# Reading an antibody interface with acyl carrier protein

The target is an acyl carrier protein from the Terrabacteria group: MNNLDKIKNIVAENLGCSVEELDENTNLIEDLKADSLDIVELTMAIEEEFGISIKDEDIEKINTIGNILEYVEK

The starting binder is an antibody Fv: VH: EVQLVQSGAEVKKPGSSVKVSCKASGGSFRISVISWVRQAPGQGLEWMGGILIILGMINYAQKFQGRVTITADESTSTAYMELSSLRSEDTAVYYCARLVGPPDGYPSWGQGTLVTVSS VL: NFMLTQPHSVSESPGKTVTISCTRSSGSISPKSLYWYQQRPGSAPTTVIYRNNRLRSGVPDRFSGSIDSSSNSASLTISGLKTEDEADYYCQSYDGYRLLFVFGGGTKLTVL

Backbone model:
Amino acid sequence: MNNLDKIKNIVAENLGCSVEELDENTNLIEDLKADSLDIVELTMAIEEEFGISIKDEDIEKINTIGNILEYVEK
Amino acid sequence: EVQLVQSGAEVKKPGSSVKVSCKASGGSFRISVISWVRQAPGQGLEWMGGILIILGMINYAQKFQGRVTITADESTSTAYMELSSLRSEDTAVYYCARLVGPPDGYPSWGQGTLVTVSS
Amino acid sequence: NFMLTQPHSVSESPGKTVTISCTRSSGSISPKSLYWYQQRPGSAPTTVIYRNNRLRSGVPDRFSGSIDSSSNSASLTISGLKTEDEADYYCQSYDGYRLLFVFGGGTKLTVL
């Protein structure tokens, strides 16, 4: 399973949406209506899955699934 | 597992203030929402306010706005709730709770702190 | 702001099934925003159900949570009732845009 597919699965599980509606351009807030708690919970799930630590200042810059993918693949 | 340990019971006079502490262990403190919830004798649970640590986001229930102050100290993993201008109606058990946490975690509750306000 | 309404009390016999309702007054119950707590006398609340329908580890699987979108309500269902299930039960939800949390009034479950 590639990184994009892993991220889509995590987003679908955490926001309660179907994976089929997601792509790299999907905006977490605008398209999926994520609130601040959703973003924090999602951040934790991404950190755990990929074994990374997302800096506090970078959380505000992560708006799309593609943004998450770029961060994970650095 | 996150564990929350609160400060001990207090007896206060009307018009004074109380500050209750809530020390967290076992889990990430900065990505938590710590809430304060009280329960007067024979009554239900009443949310007072909360803090989302990592974002510095704080909100208070309208009923307590102006009397309650919630703070956190990340270096000690401790949250605080201070309630001022105490009245007898404020006699209650005060709980801290981590109401939102990791995706596979569930809310944790402190043991409660009895605050008695009497003349 | 919104309210969560629960029945004040429910009762049922050992071995039977009980359902405790929780109705949200405005705004939809989001996919993960509904929680259930159990409180025995003299004790702090403990989590039974989190994120609408997930069971806390160690809670018997005869406890379950569900959402009915058409009535904007949640249900806690307890099958095979035991006397140790006698407690107060609270639902809780939130508005994460405002960091606002709301508890239901609580339901006293009596097992007769």
């Amino acid at each position: 399973m590639n990184n994009l597919d892993k991220i889509k699965n995590i987003v679908a599980e955490n926001l309660g949406c179907s994976v089929e509606e997601l792509d790299e351009n999907t905006n977490l807030i605008e398209d999926l209506k994520a609130d601040s708690l959703d973003i924090v919970e999602l951040t934790m799930a991404i950190e755990e899955e990929f074994g990374i630590s997302i800096k506090d200042e970078d959380i505000e810059k992560i708006n799309t699934i593609g943004n998450i993918l770029e961060y994970v693949e650095k | 597992e996150v564990q929350l340990v609160q400060s001990g019971a207090e007896v206060k006079k009307p018009g004074s203030s109380v500050k209750v502490s809530c020390k967290a262990s076992g889990g990430s403190f900065r990505i938590s929402v710590i809430s304060w919830v009280r329960q007067a004798p024979g009554q239900g649970l009443e949310w007072m306010g909360g803090i989302l640590i990592i974002l510095g986001m704080i909100n208070y229930a309208q009923k307590f706005q102006g009397r309650v102050t919630i703070t956190a100290d990340e270096s000690t993993s401790t949250a605080y709730m201070e309630l001022s201008s105490l009245r007898s109606e404020d006699t209650a058990v005060y709980y801290c709770a981590r109401l939102v946490g990791p995706p596979d975690g569930y809310p944790s509750w402190g043991q409660g702190t009895l605050v008695t306000v009497s003349s | 702001n919104f309210m969560l309404t629960q029945p004040h009390s429910v009762s049922e016999s050992p071995g039977k099934t009980v359902t405790i309702s929780c109705t949200r007054s405005s705004g939809s119950i989001s996919p993960k925003s509904l929680y259930w707590y159990q409180q025995r006398p003299g004790s702090a609340p403990t989590t039974v159900i989190y994120r609408n329908n997930r069971l806390r580890s160690g809670v018997p699987d005869r406890f379950s949570g569900s959402i009915d979108s058409s009535s904007n309500s949640a249900s806690l269902t307890i099958s095979g009732l035991k006397t140790e299930d006698e407690a107060d039960y609270y639902c809780q939800s939130y508005d994460g845009y405002r960091l606002l949390f709301v508890f239901g009034g609580g339901t006293k479950l009596t097992v007769l």

Residues are numbered sequentially along each chain, not by an antibody convention, and binder residues are marked heavy or light. All structures here are computer models, and all binding effects are predicted from them rather than measured.

The site is largely helical. Target Leu37, Val40, Met44 and Ile59 offer hydrophobic surface among the acidic Asp38, Glu41, Glu47 and Asp56, while a loop carrying Lys33, Ala34 and Asp35 leads into Ser36. Each mutant is made from, and compared with, the best design so far, called the incumbent.

## Heavy Ile54Val

Heavy Ile54Val, in CDR-H2, leaves predicted binding about the same. Isoleucine rests against target Asp56 and Ile59. Valine, one carbon shorter, keeps only Asp56, while heavy Ile31 picks up target Val40. These changes may offset each other, and the starting design remains the incumbent.

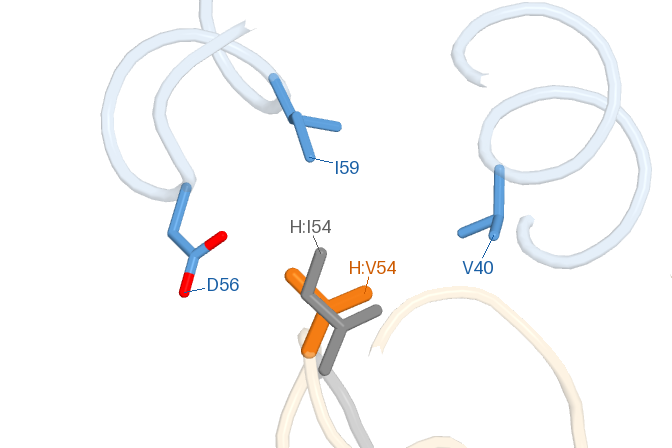
Heavy Ile54Val beside target Val40, Asp56 and Ile59, with the old side chain gray, the new one orange and target residues blue. Only one of the repeated predictions is pictured each time, with dashes for its possible hydrogen bonds; the description keeps to bonds found in a majority of the models.

## Heavy Ile31Val, light Gly96Pro and light Phe101Met

Combining heavy Ile31Val with light Gly96Pro and Phe101Met brings a large predicted loss. In the incumbent, heavy Ile31 of CDR-H1 meets target Met44. In CDR-L3, light Phe101 covers target Leu37, and light Gly96 skims target Asp35 through Leu37. The mutant cannot be placed reliably on the target. Proline may restrict the loop, but no single mutation can be blamed.

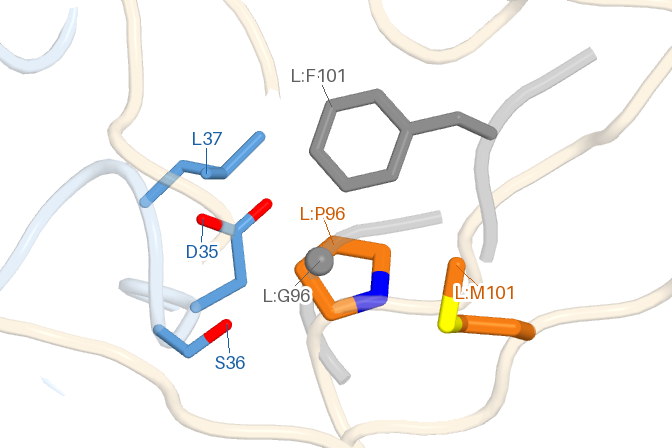
Light Gly96Pro and Phe101Met near target Asp35, Ser36 and Leu37.

## Heavy Ile31Tyr, Ile53Val and Pro102Gly

With heavy Ile31Tyr, Ile53Val and Pro102Gly, the Fv is more likely to bind, by the model. Where heavy Ile31 reaches only target Met44, tyrosine lies across Val40, Thr43, Met44 and Glu47 and hydrogen-bonds to Glu47. A ring with a polar tip suits a hydrophobic patch with an acidic edge.

Heavy position 53 makes no lasting contact either way, and glycine at heavy 102, in CDR-H3, gives up proline's contact with target Met44. The separate contributions are unresolved here, and all three mutations pass into the new incumbent.

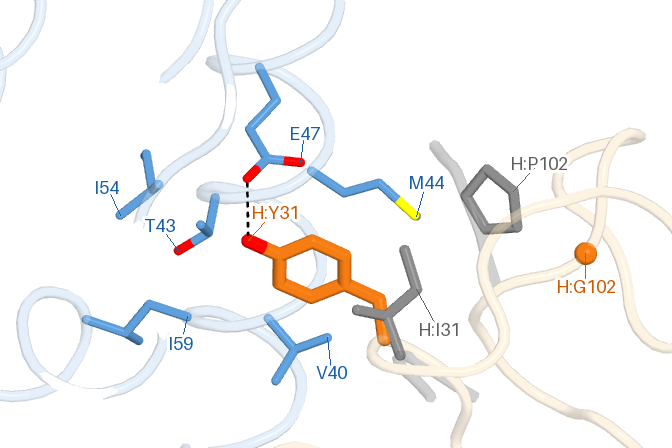
Heavy Ile31Tyr and Pro102Gly with target Val40, Thr43, Met44 and Glu47.

## Light Tyr94Ala

A predicted loss follows from light Tyr94Ala in CDR-L3. The tyrosine leans on target Leu37, which alanine hardly reaches. Light Lys32 also loses its salt bridge to target Glu41 and its hydrogen bond to the target Asn14 backbone, so the cost may extend beyond the missing ring.

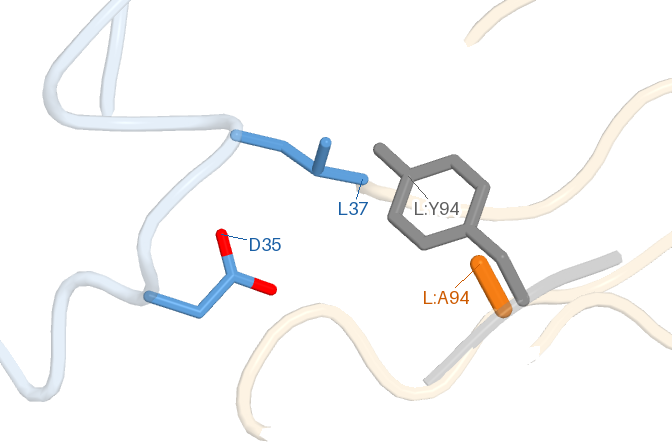
Light Tyr94Ala beside target Asp35 and Leu37.

## Heavy Tyr31Lys

Heavy Tyr31Lys makes binding less likely, by the model. Lysine still lies against target Val40 and Met44 and forms a salt bridge with Glu47, but it misses Thr43. Neighboring heavy Arg30 loses its own bridge to target Glu47 and its hydrogen bond to the backbone of target Ile54. The new charge pair apparently does not repay these losses.

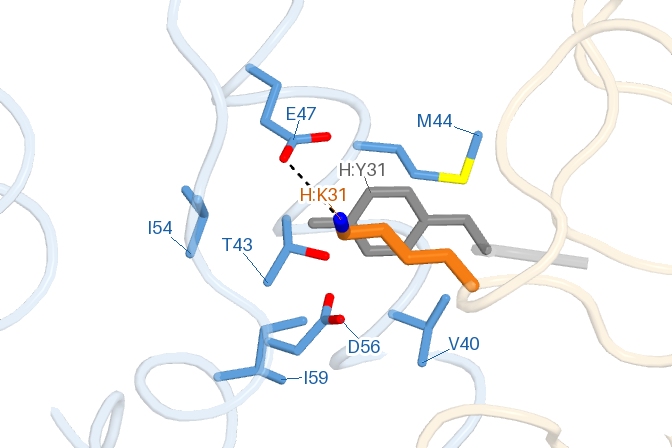
Heavy Tyr31Lys among target Val40, Thr43, Met44, Glu47 and Ile54.

## Heavy Ile54Val in the Tyr31 background

Made in the present incumbent, heavy Ile54Val gives a predicted gain and is carried forward. This time valine keeps target Ile59 and releases Asp56, a change that does not itself explain the gain. The same mutation is neutral in the starting design, so its effect appears to depend on the surrounding sequence.

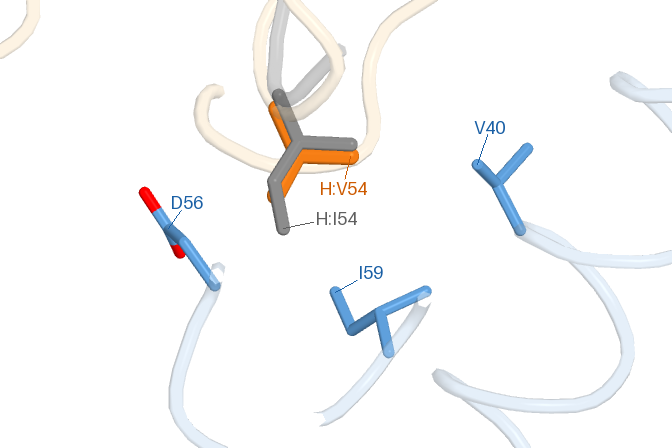
Heavy Ile54Val with target Val40, Asp56 and Ile59.

## Light Tyr97Ser

The light Tyr97Ser mutant shows a predicted loss. This CDR-L3 tyrosine lies along target Ala34 and Asp35 and hydrogen-bonds to the Lys33 backbone, whereas serine only grazes Asp35. Serine also has a hydroxyl, but is probably too short to deliver it. Among other shifts, light Arg51 trades its salt bridge with target Glu41 for a hydrogen bond to the Asn14 backbone.

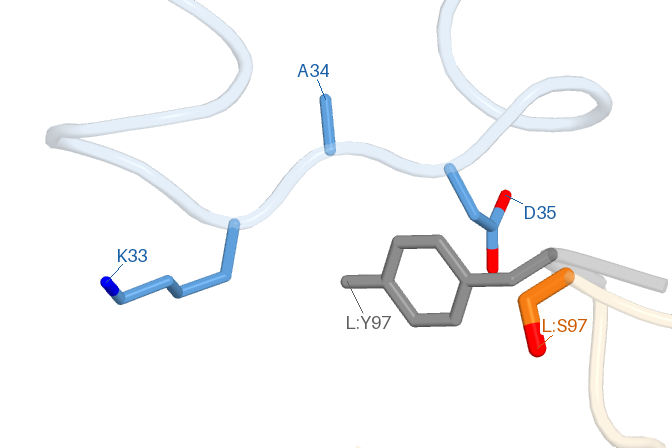
Light Tyr97Ser by target Lys33, Ala34 and Asp35.

## Heavy Tyr31Ile

Restoring the starting residue with heavy Tyr31Ile causes a large predicted loss. Isoleucine retains target Val40 and Met44 but gives up Thr43, Ile59 and Glu47, including the hydrogen bond. This mutant isolates heavy position 31: the tyrosine matters in its own right, probably through its reach and polar tip.

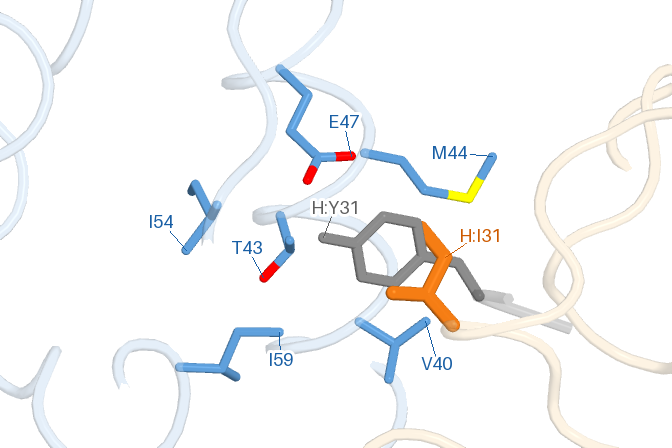
Heavy Tyr31Ile facing target Val40, Thr43, Met44, Glu47 and Ile59.

## Heavy Tyr31Arg

Heavy Tyr31Arg is roughly a predicted tie, and the incumbent keeps tyrosine. Arginine holds target Val40 and Met44, drops Thr43 and Ile59, forms salt bridges with Glu47 and Asp56, and hydrogen-bonds to the backbone of target Ile54. Heavy Arg30 loses the same interactions as in the lysine mutant, but here the new side chain takes over both. That may be why arginine is tolerated and lysine is not.

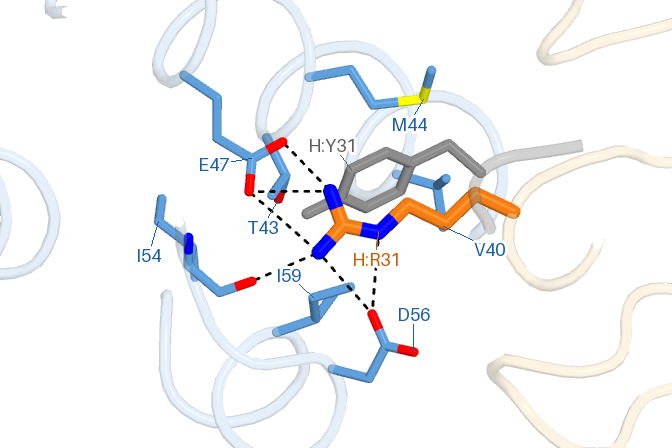
Heavy Tyr31Arg with target Val40, Met44, Glu47, Ile54 and Asp56.

## Light Arg51Thr

Predicted binding hardly moves with light Arg51Thr in CDR-L2, so the incumbent stands. Arginine pairs with target Glu41, while threonine finds no stable partner. A salt bridge can be worth little overall, perhaps because both charges must shed water to form it.

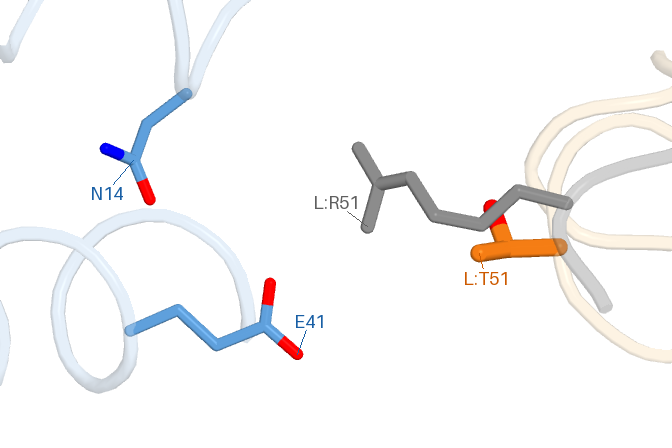
Light Arg51Thr near target Asn14 and Glu41.

## Heavy Tyr31Phe, heavy Val33Ile and light Tyr97Phe

The mutant carrying heavy Tyr31Phe, heavy Val33Ile and light Tyr97Phe is less likely to bind, by the model. Both rings keep most of their packing, but without hydroxyls they lose the hydrogen bonds to target Glu47 and the Lys33 backbone. Heavy position 33 touches target Leu37 either way, while heavy Val100 leaves target Leu37 and Glu41. The hydroxyls are a plausible cause, though neither is tested alone.

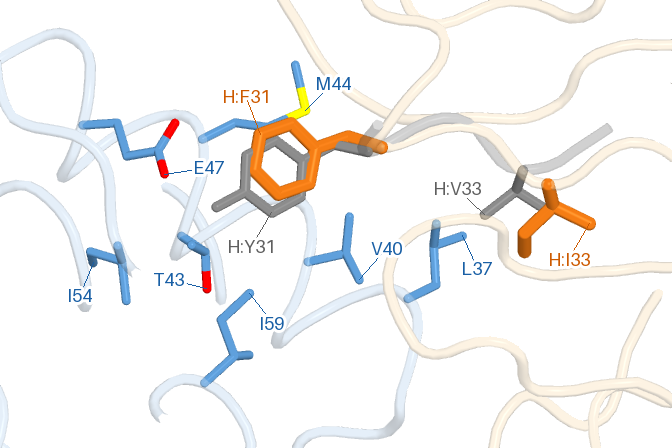
Heavy Tyr31Phe and Val33Ile beside target Leu37, Val40, Met44 and Glu47.

## Heavy Tyr31Ile, Val54Lys and Leu55Trp

Together, heavy Tyr31Ile, Val54Lys and Leu55Trp produce a large predicted loss. In the incumbent, heavy Val54 sits against target Ile59 and heavy Leu55 just brushes it. The mutant yields no trustworthy binding geometry. Since Tyr31Ile is very costly alone, we learn little about the added charge and bulk in CDR-H2.

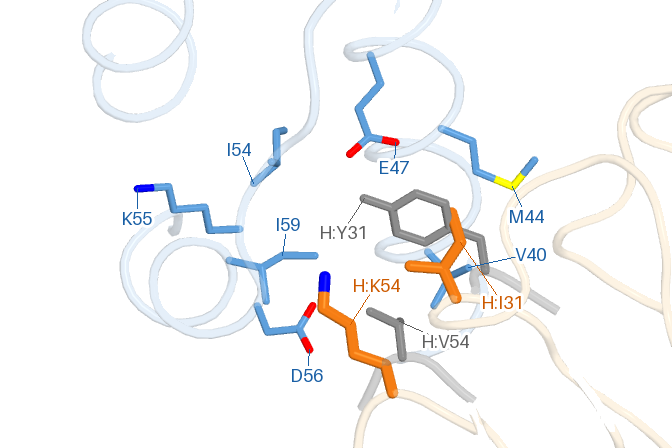
Heavy Tyr31Ile and Val54Lys with target Val40, Met44, Glu47, Asp56 and Ile59.

## Heavy Ser28Ile, heavy Tyr31Ile and light Tyr97Ile

By the model, heavy Ser28Ile, heavy Tyr31Ile and light Tyr97Ile leave the Fv far less likely to bind. Heavy Ser28 has only a glancing contact with target Met44, but the tyrosines hydrogen-bond to target Glu47 and Lys33. Removing both could account for the outcome, although the mutant's placement is too uncertain to read new contacts.

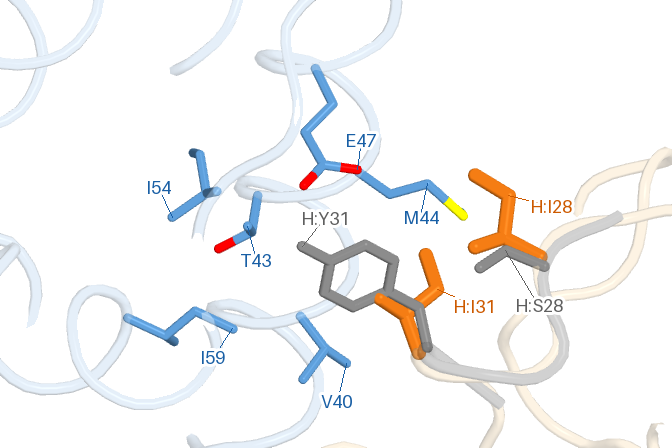
Heavy Tyr31Ile and Ser28Ile, overlaid on the incumbent's pose, near target Val40, Thr43, Met44 and Glu47.

## Light Gly96Ala

Light Gly96Ala carries a large predicted loss. Glycine makes a backbone-to-backbone hydrogen bond with target Ser36. Alanine still bonds to Ser36 and adds contact with target Asp35, but light Tyr97 loses its hold on target Lys33 and Ala34, and heavy Leu52 leaves target Ser36. Even a methyl group seems to disturb the fit where the backbones approach so closely.

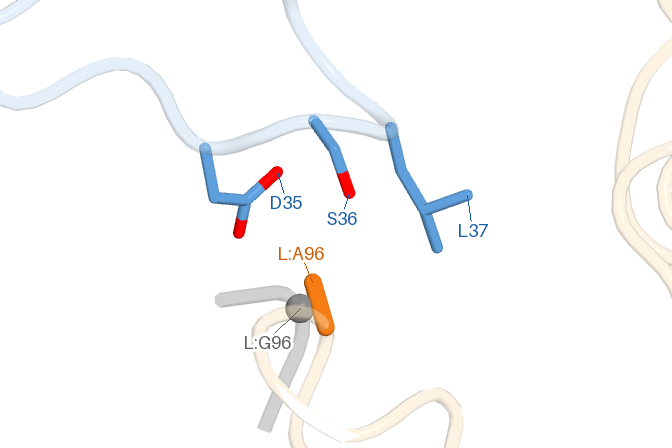
Light Gly96Ala next to target Asp35, Ser36 and Leu37.

## Light Tyr94Arg

For light Tyr94Arg, the model makes binding much less likely. Arginine keeps tyrosine's contact with target Leu37 and adds salt bridges to Asp35 and Asp38. Meanwhile, heavy Leu52 and Val100 part from target Ser36 and Leu37, respectively. The contacts do not readily explain so large a loss; burying charge beside a leucine is one possible cost.

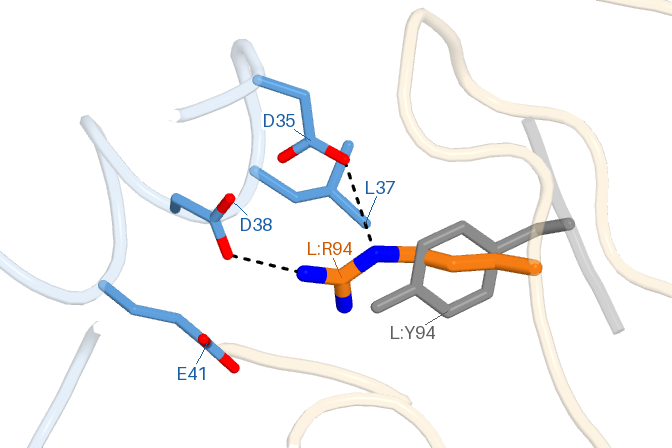
Light Tyr94Arg among target Asp35, Leu37, Asp38 and Glu41.

## Heavy Gly101Leu

Heavy Gly101Leu, in CDR-H3, brings a predicted gain and joins the incumbent. Glycine scarcely reaches target Met44, whereas leucine settles against Leu37, Val40 and Glu41. The heavy Gly102 backbone gains a hydrogen bond to target Glu41, and heavy Val54 and Leu55 close onto target Val40. Better coverage of this hydrophobic surface probably outweighs the contacts lost by heavy Tyr31 with target Thr43 and Ile59, and by heavy Val100 with target Leu37.

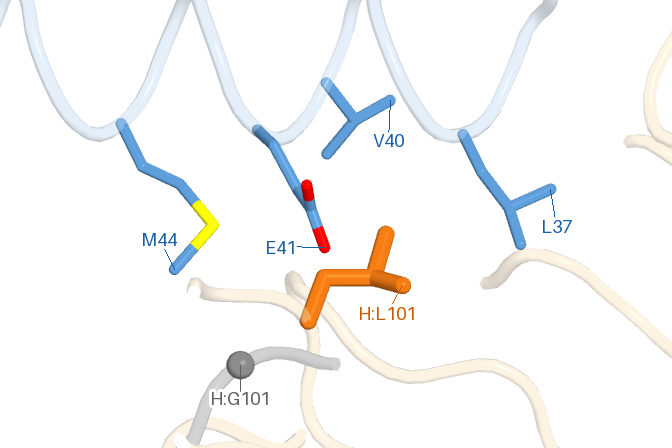
Heavy Gly101Leu with target Leu37, Val40, Glu41 and Met44.

## What this target wants from a binder

The best design overall carries heavy Ile31Tyr, Ile53Val, Ile54Val, Gly101Leu and Pro102Gly, with the light chain unchanged. It shows a large predicted gain over the start, and its interface is modelled with confidence.

Its sequence is: VH: EVQLVQSGAEVKKPGSSVKVSCKASGGSFRYSVISWVRQAPGQGLEWMGGILVVLGMINYAQKFQGRVTITADESTSTAYMELSSLRSEDTAVYYCARLVLGPDGYPSWGQGTLVTVSS VL: NFMLTQPHSVSESPGKTVTISCTRSSGSISPKSLYWYQQRPGSAPTTVIYRNNRLRSGVPDRFSGSIDSSSNSASLTISGLKTEDEADYYCQSYDGYRLLFVFGGGTKLTVL

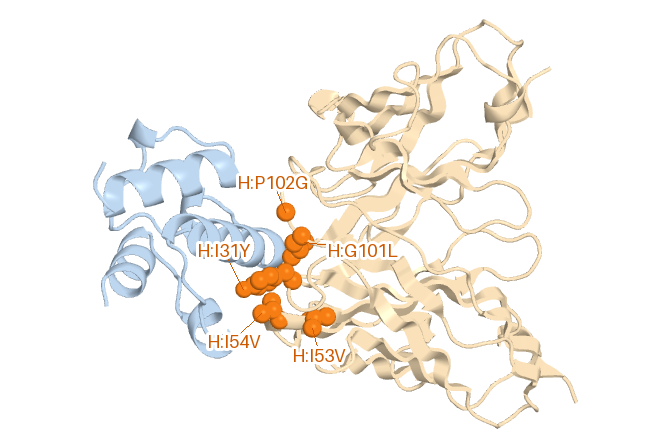
The whole final complex, with the target pale blue, the binder pale orange and side chains that differ from the start as orange spheres.

The predictions favor hydrophobic cover over target Leu37, Val40 and Met44, with polar groups reaching the edges. Heavy position 31 does best with a long side chain that crosses this surface and bonds beyond it: tyrosine, or about equally arginine, but not isoleucine or lysine. Leucine is preferred to glycine at heavy 101, and valine to isoleucine at heavy 54 once heavy Tyr31, Val53 and Gly102 are present.

On the light chain, the predictions favor Tyr94 against target Leu37, Gly96 beside target Ser36, and Tyr97 along the target loop from Lys33 to Asp35. They argue against shrinking these tyrosines or adding a side chain at light 96. They also discourage adding positive charge merely because the target is acidic, since none of the mutants that introduce a positive residue gives a predicted gain.